A binder for this site must cover greasy side chains that lie among charged ones, on a surface made of helices and loops. Burying hydrocarbon is generally favorable, but taking water from a charge is costly unless a partner replaces it. The target is a ubiquitin-like protein from Gelria sp. Kuro-4, and the binder is a nanobody. All structures and effects here come from a prediction model, with no binding measured.

Target sequence: MDKRSVNVKFLGEFRDLAGTEQMMVVLESRHTLRDLIHQLCKCVPMLQTLLLKPREEGLAPFSMILNGKEVYSLGDLSQIVPDGSEVTFFFWGVGG

Starting nanobody: EVQLVESGGGLVQAGGSLRLSCVASGIGSNLDFMAWYRQPPGNERDWVATIFDDTPLYADSVKGRFTVSRDNAKNTLYLQMNSLEPEDTATYYCWDTDRGIWGQGTLVTVSS

The predicted pose of the binder on its target:
């Protein structure tokens, strides 16, 4: 299995908790968005709550942009991440 | 296509234990990113626990008392509930985060 490098960007609370605006993450196995989330939980344990705790019933815990395209539903975590991809993590919307 | 069916609910005294099961079936089903929610009578659904591969996360109200786990060979998600309190009374639902689908729910009633 080939290793892939992914440039991860963090917006808002993701950036605040991660302590950085971006980082390079290496994917070693199936090279999916799910693998990326798994690696982030390991590399930056402080992000586990933001990545894994749902915010509202029936909604994804967070949003992603993969190479300029929004990943609409967390149900598409099996999507393959090409080598050298850029993935941005953020929260959809603002609280009232 | 993918279906989630919860079971294991029932009546239990405060301080007791129950184990809930959620069986996933259908083409494309898996337990890679699953959660448990509960809906107390007359209230909204509340998040209880998430499991992402082997990484669990719990709501503060159940931390230390509830354990989420799964058996991929049986395609079954579990919620072990210990030291139950009357406030845990609710219909418990499993949620497939990847596919955005709910189970039918199983009722847990904790009597004092």
């Amino acid at each position: 299995m080939d290793k892939r490098s992914v440039n991860v960007k963090f917006l808002g609370e993701f950036r605040d908790l991660a302590g950085t605006e971006q980082m390079m993450v290496v994917l070693e196995s199936r090279h999916t968005l799910r693998d990326l989330i798994h690696q982030l939980c390991k590399c930056v344990p402080m992000l586990q709550t933001l990545l894994l705790k749902p915010r509202e019933e029936g909604l994804a815990p967070f949003s992603m942009i993969l190479n300029g395209k929004e990943v609409y539903s967390l149900g598409d975590l099996s999507q393959i991440v090409p080598d050298g991809s850029e993935v941005t993590f953020f929260f959809w919307g603002v609280g009232g | 296509e993918v279906q989630l069916v919860e079971s294991g609910g029932g009546l239990v005294q405060a301080g007791g234990s129950l184990r809930l099961s959620c069986v996933a079936s259908g083409i494309g089903s898996n337990l890679d990113f699953m959660a448990w929610y509960r809906q107390p009578p007359g209230n909204e659904r509340d998040w209880v626990a998430t499991i992402f591969d082997d990484t669990p996360l719990y709501a503060d109200s159940v931390k230390g008392r509830f354990t989420v786990s799964r058996d991929n060979a049986k395609n079954t998600l579990y919620l072990q509930m210990n030291s139950l309190e009357p406030e845990d009374t609710a219909t418990y639902y499993c949620w497939d985060t990847d596919r955005g689908i709910w189970g039918q729910g199983t009722l847990v009633t904790v009597s004092s």

Residues are numbered sequentially along each chain, without an antibody numbering scheme. Substitutions always belong to the binder. Each design modifies the best one so far, called the reference, and is compared with it.

## Design 1

F52L and T55V in CDR2, with G100I in CDR3, are predicted to boost binding greatly. At binder position 52, leucine keeps the ring's contacts with target R34, I37, H38 and L52, giving up only L77. Valine replaces a threonine that scarcely reaches the target and settles against target C41 and Q48, while the new isoleucine finds target L74.

Binder D53 also switches its salt bridge from target R34 to R30, which binder D32 now pairs with too. Added nonpolar contact plausibly explains the gain, though no substitution is isolated. All three enter the reference.

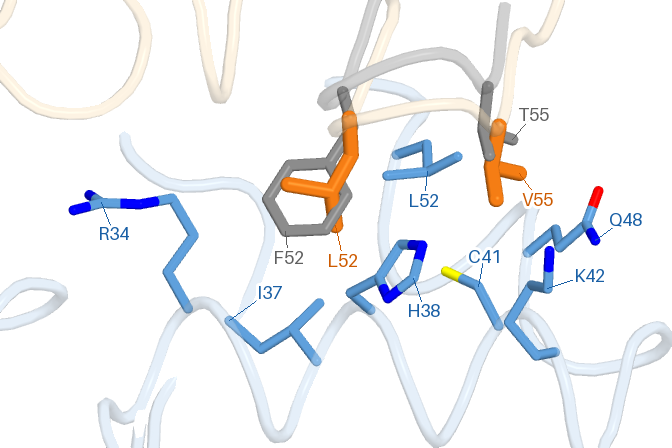
F52L and T55V near target R34, I37, H38, C41, Q48 and L52, with old side chains gray, new ones orange and target residues blue. These views use one predicted model apiece and draw its polar contacts as dashes; the text follows the consensus of the predictions, so the two can differ.

## Design 2

F33V in CDR1, V55M in CDR2 and D98F in CDR3 are predicted to be harmful. Valine only grazes target L52, where the ring touched R34, L52 and L77. Methionine trades target Q48 for H38. Binder F98 reaches target P61, F62, L74 and L77 and makes a backbone hydrogen bond to G75, but the aspartate's salt bridge to R34 goes, as do both bridges to R30. These losses may outweigh the new packing. The reference stays.

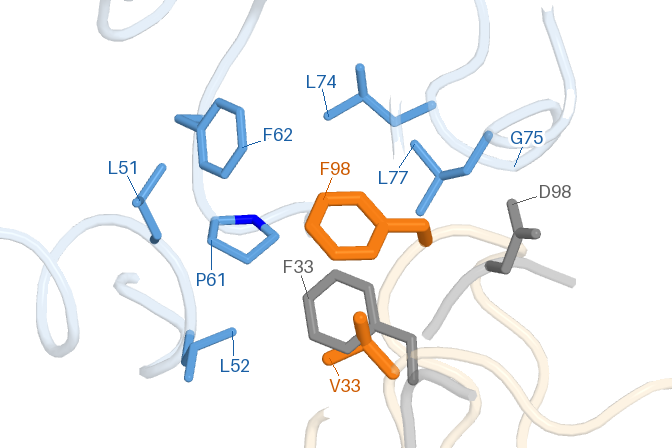
D98F and F33V near target L52, P61, F62, L74, G75 and L77.

## Design 3

With D53S and D98G, the nanobody is far less likely to bind, by the model. The two aspartates pair with target R30 and R34, respectively, in the reference. The variant cannot be placed reliably, so blaming the lost salt bridges is an inference. Neither substitution is kept.

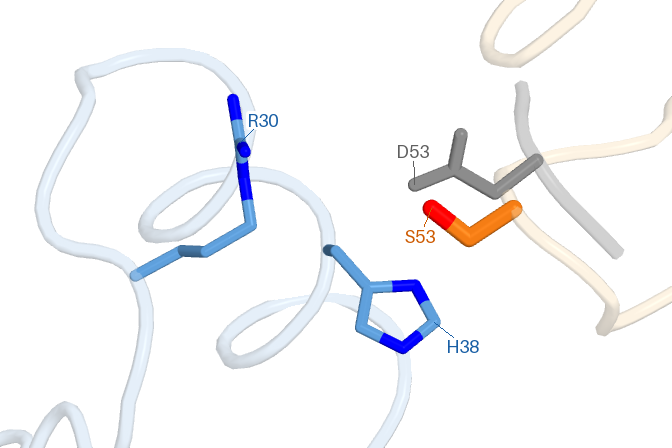
D53S beside target R30 and H38.

## Design 4

F33I, D53K and L57M are predicted to be strongly deleterious. Binder K53 gains a salt bridge to target D35 but brings a positive charge near R30, the aspartate's former partner. Isoleucine at 33 loses target L52, and methionine at 57, in CDR2, exchanges target K53 for Q48 and T49. Repulsion and poorer coverage are both plausible causes. The reference is unchanged.

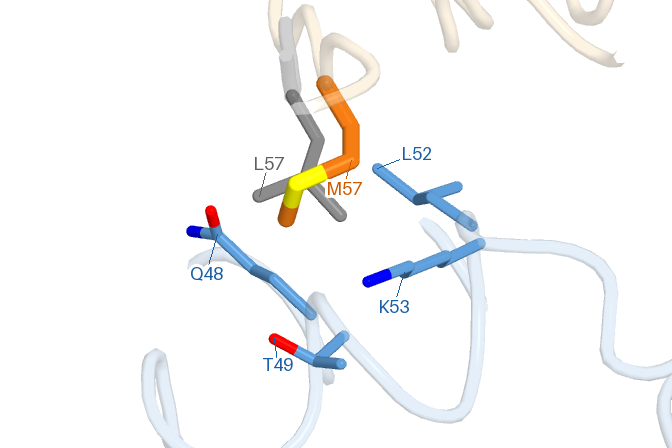
L57M among target Q48, T49, L52 and K53.

## Design 5

T50Q in CDR2, together with D98N, is far inferior by the score and is dropped. In the reference, binder T50 rests against target L52 and hydrogen-bonds to its backbone, a geometry that longer glutamine may not reproduce. Asparagine lacks the charge that pairs binder D98 with target R34. No dependable complex emerges to check either idea.

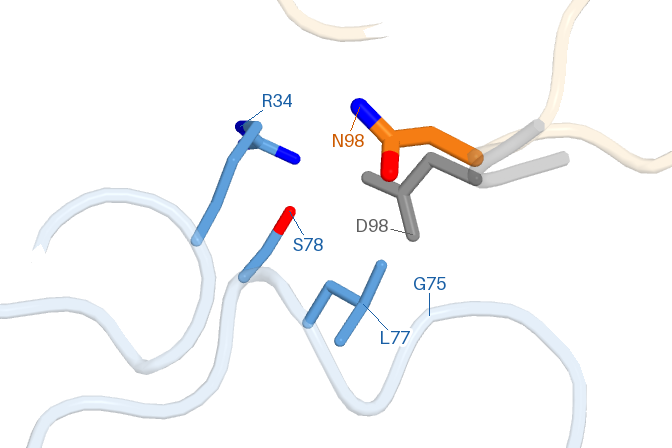
D98N, overlaid on the reference pose, near target R34, G75, L77 and S78.

## Design 6

D32R in CDR1, L52F and D98L are predicted to diminish binding sharply. The docking is uncertain, but both replaced aspartates pair with target R34, and D32 also with R30. An arginine at 32 would probably be repelled there. Phenylalanine at 52 is accommodated in the starting complex, making it a weaker suspect. All three are discarded.

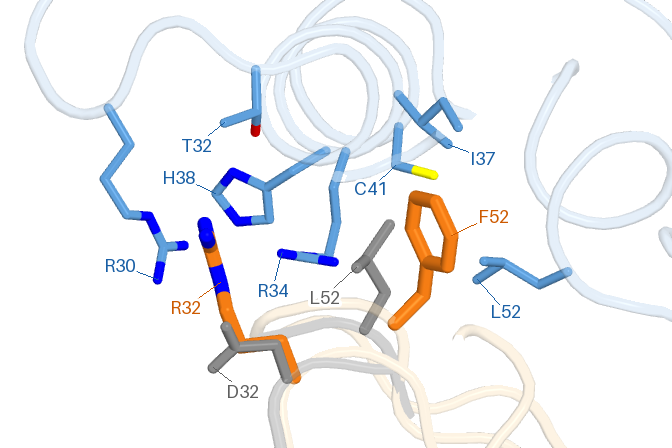
L52F and D32R, superposed on the reference pose, near target R30, R34, I37, H38 and L52.

## Design 7

T97Y and D98M, both in CDR3, are predicted to be beneficial. Tyrosine reaches target L74, whereas threonine has no persistent partner. Methionine gives up a salt bridge but lies against target R34, L77 and S78. Meanwhile binder D53 pairs with R34 again, which may compensate. Position 98 therefore need not be acidic, at least in this setting. The pair joins the reference.

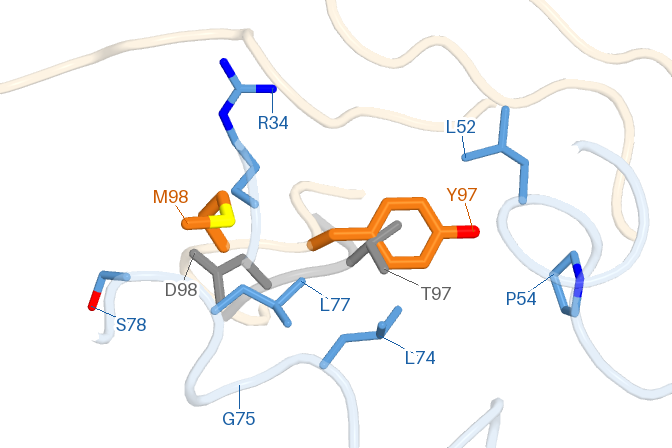
D98M and T97Y near target R34, L74, L77 and S78.

## Design 8

The CDR2 substitutions L52N, D53Y and L57G make binding much less likely, by the model. They put a polar amide where leucine meets target I37 and L52, remove an acid paired with R34, and delete a side chain covering target L52 and K53. Any of these could matter, and the model settles on no clear arrangement. The reference holds.

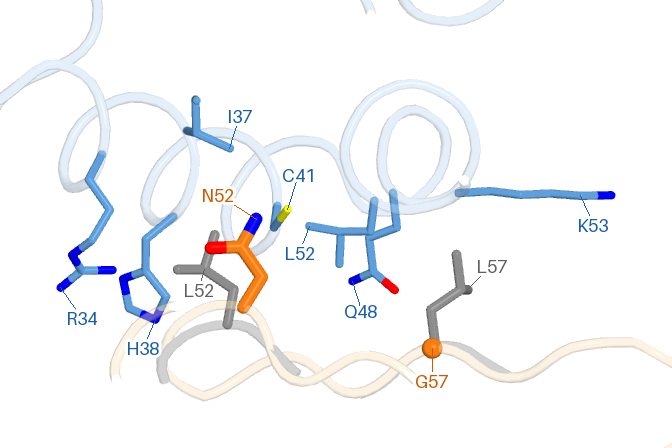
L52N and L57G, laid onto the reference pose, near target I37, H38, L52 and K53.

## Design 9

D32E, D54G and L57G are predicted to be very harmful. Binder D54, in CDR2, normally hydrogen-bonds to target H38 and forms a salt bridge with K42. Glycines at 54 and 57 remove side-chain contacts and may loosen the loop. Glutamate preserves the charge at 32, but with the placement unresolved its effect is unknown. None is retained.

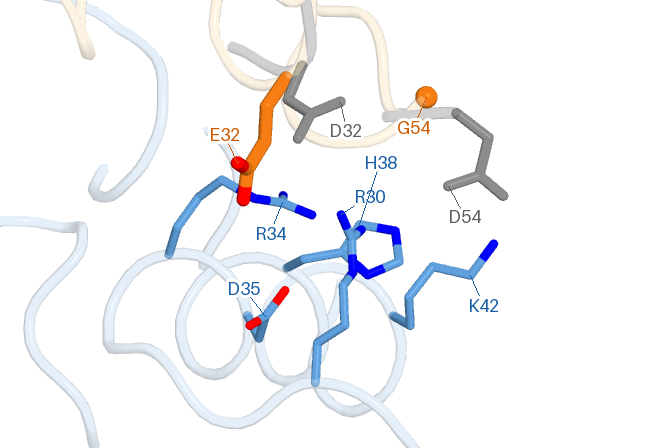
D32E and D54G, shown in the reference pose, near target R30, R34, H38 and K42.

## Design 10

L52M, D54E and Y97N give a design that is far inferior by the score. The first two preserve chemical class but alter reach, perhaps disturbing the fit around target H38. Asparagine removes the ring that touches target L74. The predicted complex is too uncertain to separate these possibilities, and the reference stands.

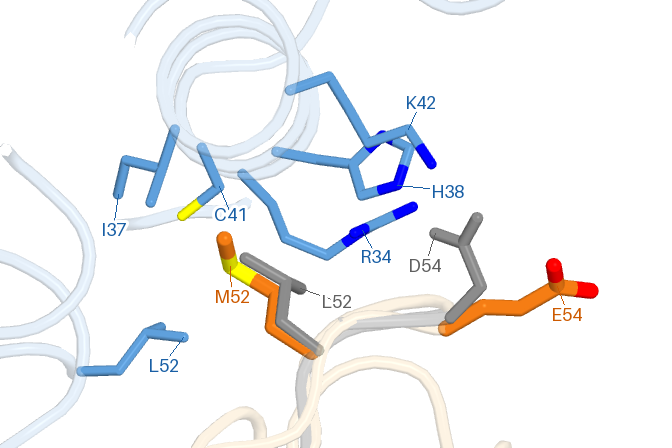
L52M and D54E, mapped onto the reference pose, near target I37, H38, K42 and L52.

## Design 11

A large drop in binding is predicted for L52D with V55H. Both replace hydrocarbon with polar groups, one beside target I37 and L52, the other beside C41 and Q48. Burying a carboxylate would probably be costly, although no trustworthy structure shows this. Both are set aside.

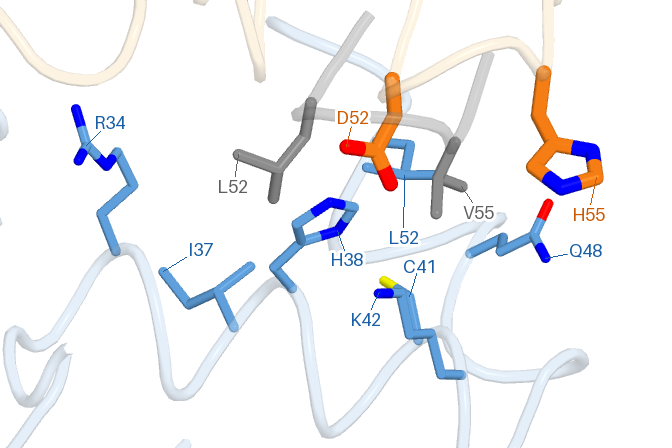
L52D and V55H near target I37, H38, C41, Q48 and L52.

## Design 12

D32Y, F33G and L52T are predicted to be highly deleterious and are not adopted. Binder position 32 loses the charge that pairs with target R30 and R34, while 33 and 52 lose bulk that covers target L52. Both kinds of loss may contribute, as the model finds no convincing binding mode.

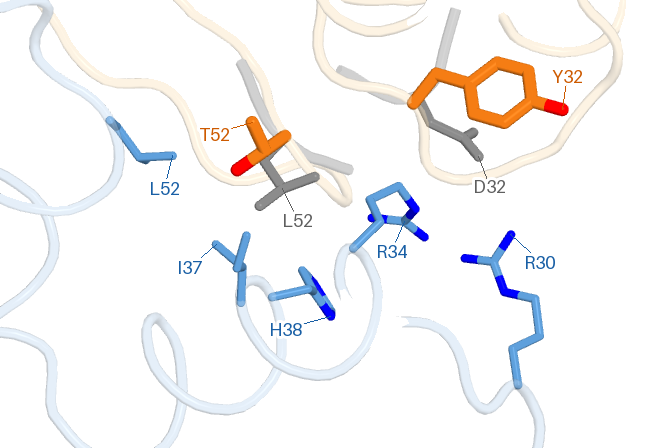
L52T and D32Y, overlaid on the reference pose, near target R30, R34, I37 and L52.

## Design 13

By the model, T50Y and V55L leave the nanobody far less likely to bind. Both enlarge small residues that already touch the target, at L52 and at C41 and Q48, respectively. Tyrosine also replaces the threonine that bonds to the target backbone. Crowding is a reasonable guess, given the doubtful docking. The reference remains.

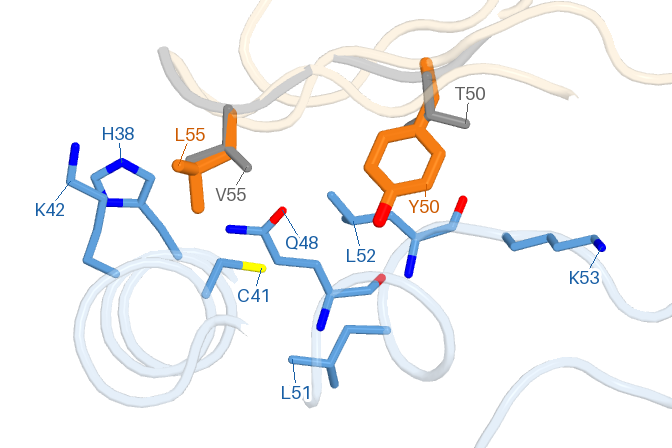
T50Y and V55L, superposed on the reference pose, near target C41, Q48, L52 and K53.

## Design 14

D53L, D54R and Y97M are predicted to diminish binding severely. Two acids facing target R34 and K42 disappear, and an arginine arrives where K42 could repel it. Methionine replaces the ring at target L74. Charge mismatch seems likely, but the variant has no reliable orientation. It is discarded.

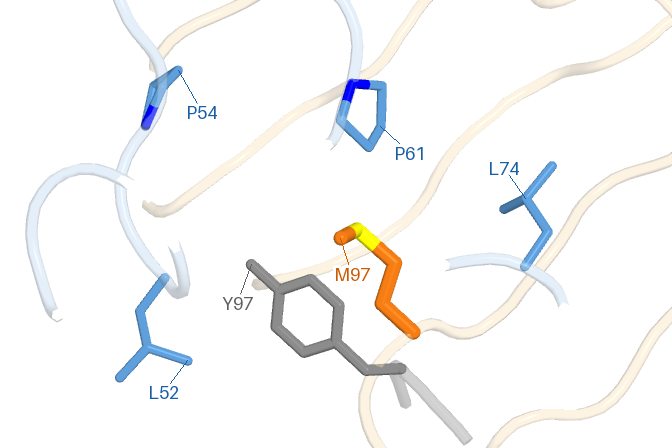
Y97M near target L52, P54, P61 and L74.

## Design 15

L52A with D54Y is much inferior by the score. Alanine probably cannot fill leucine's space against target I37, H38 and L52, and tyrosine cannot form a salt bridge with K42. These readings rest on the reference, since the variant's own placement is unclear. Neither substitution carries forward.

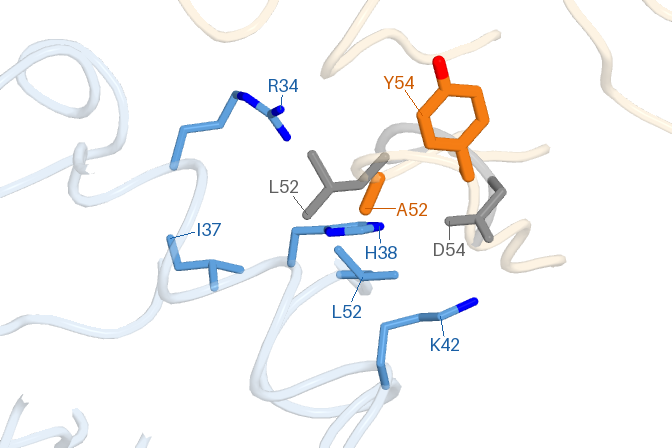
L52A and D54Y, laid onto the reference pose, near target I37, H38, K42 and L52.

## Design 16

F33Y, with P56I and L57I in CDR2, is predicted to be helpful. Tyrosine preserves the ring's contacts with target L52 and L77. Binder I57 keeps target L52 and K53 and adds Q48, while I56 has no lasting contact where proline brushed Q48. Binder D54 gains packing against target K42, and binder D32 and L52 stop packing against R34. These small shifts do not clearly explain the gain. All three enter the reference.

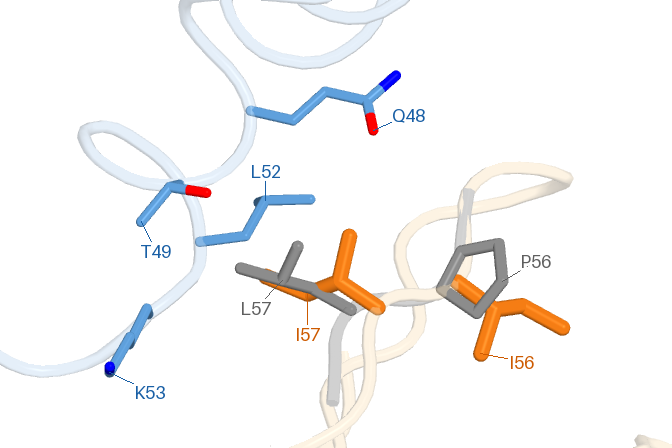
L57I and P56I near target Q48, T49, L52 and K53.

## Design 17

Y33V and D54N are predicted to be strongly harmful. Valine loses target L52 and L77 and only skims R34. Asparagine keeps the hydrogen bond to target H38 but loses K42. Elsewhere, binder D32 parts from target R30, and binder L52 from I37. The lost ring and lost charge probably both matter, though they are not tested separately. Neither substitution is kept.

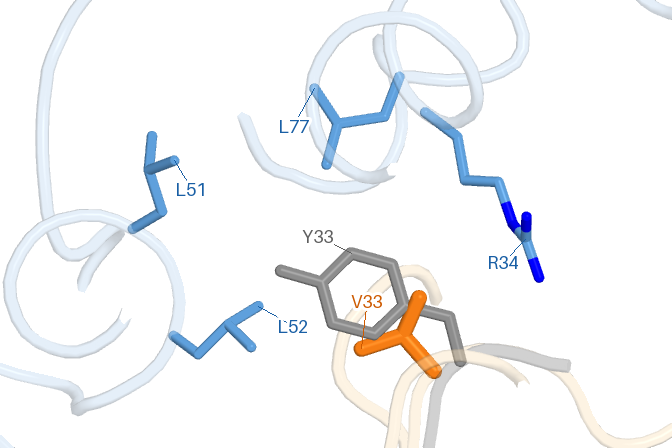
Y33V near target R34, L51, L52 and L77.

## The resulting interface

Design 16 is the best overall, far superior to the start by the score, with a confidently predicted interface. It carries F33Y, F52L, T55V, P56I, L57I, T97Y, D98M and G100I.

Final nanobody: EVQLVESGGGLVQAGGSLRLSCVASGIGSNLDYMAWYRQPPGNERDWVATILDDVIIYADSVKGRFTVSRDNAKNTLYLQMNSLEPEDTATYYCWDYMRIIWGQGTLVTVSS

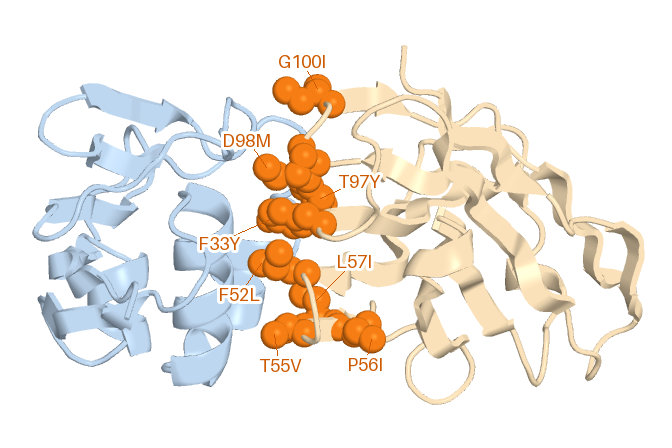
The whole final complex, with the target pale blue, the binder pale orange and side chains that differ from the start as orange spheres.

The predictions favor a nonpolar center around target L52, covered by an aromatic ring at binder position 33, leucine at 52 and isoleucine at 57, with T50 bonding to the target backbone. Compact V55 suits target C41 and Q48. In CDR3, Y97 and M98 extend coverage to target L74 and L77, and framework Y37 and W47 meet target P54.

Around this center, the predictions favor aspartates at binder positions 32, 53 and 54, facing target R30, R34, H38 and K42. They argue against positive charges at those positions, small or polar residues at 52, loss of the ring at 33, glycine at 57, and extra bulk at 50 or 55. Because every design changes several residues, these preferences are inferred from combinations.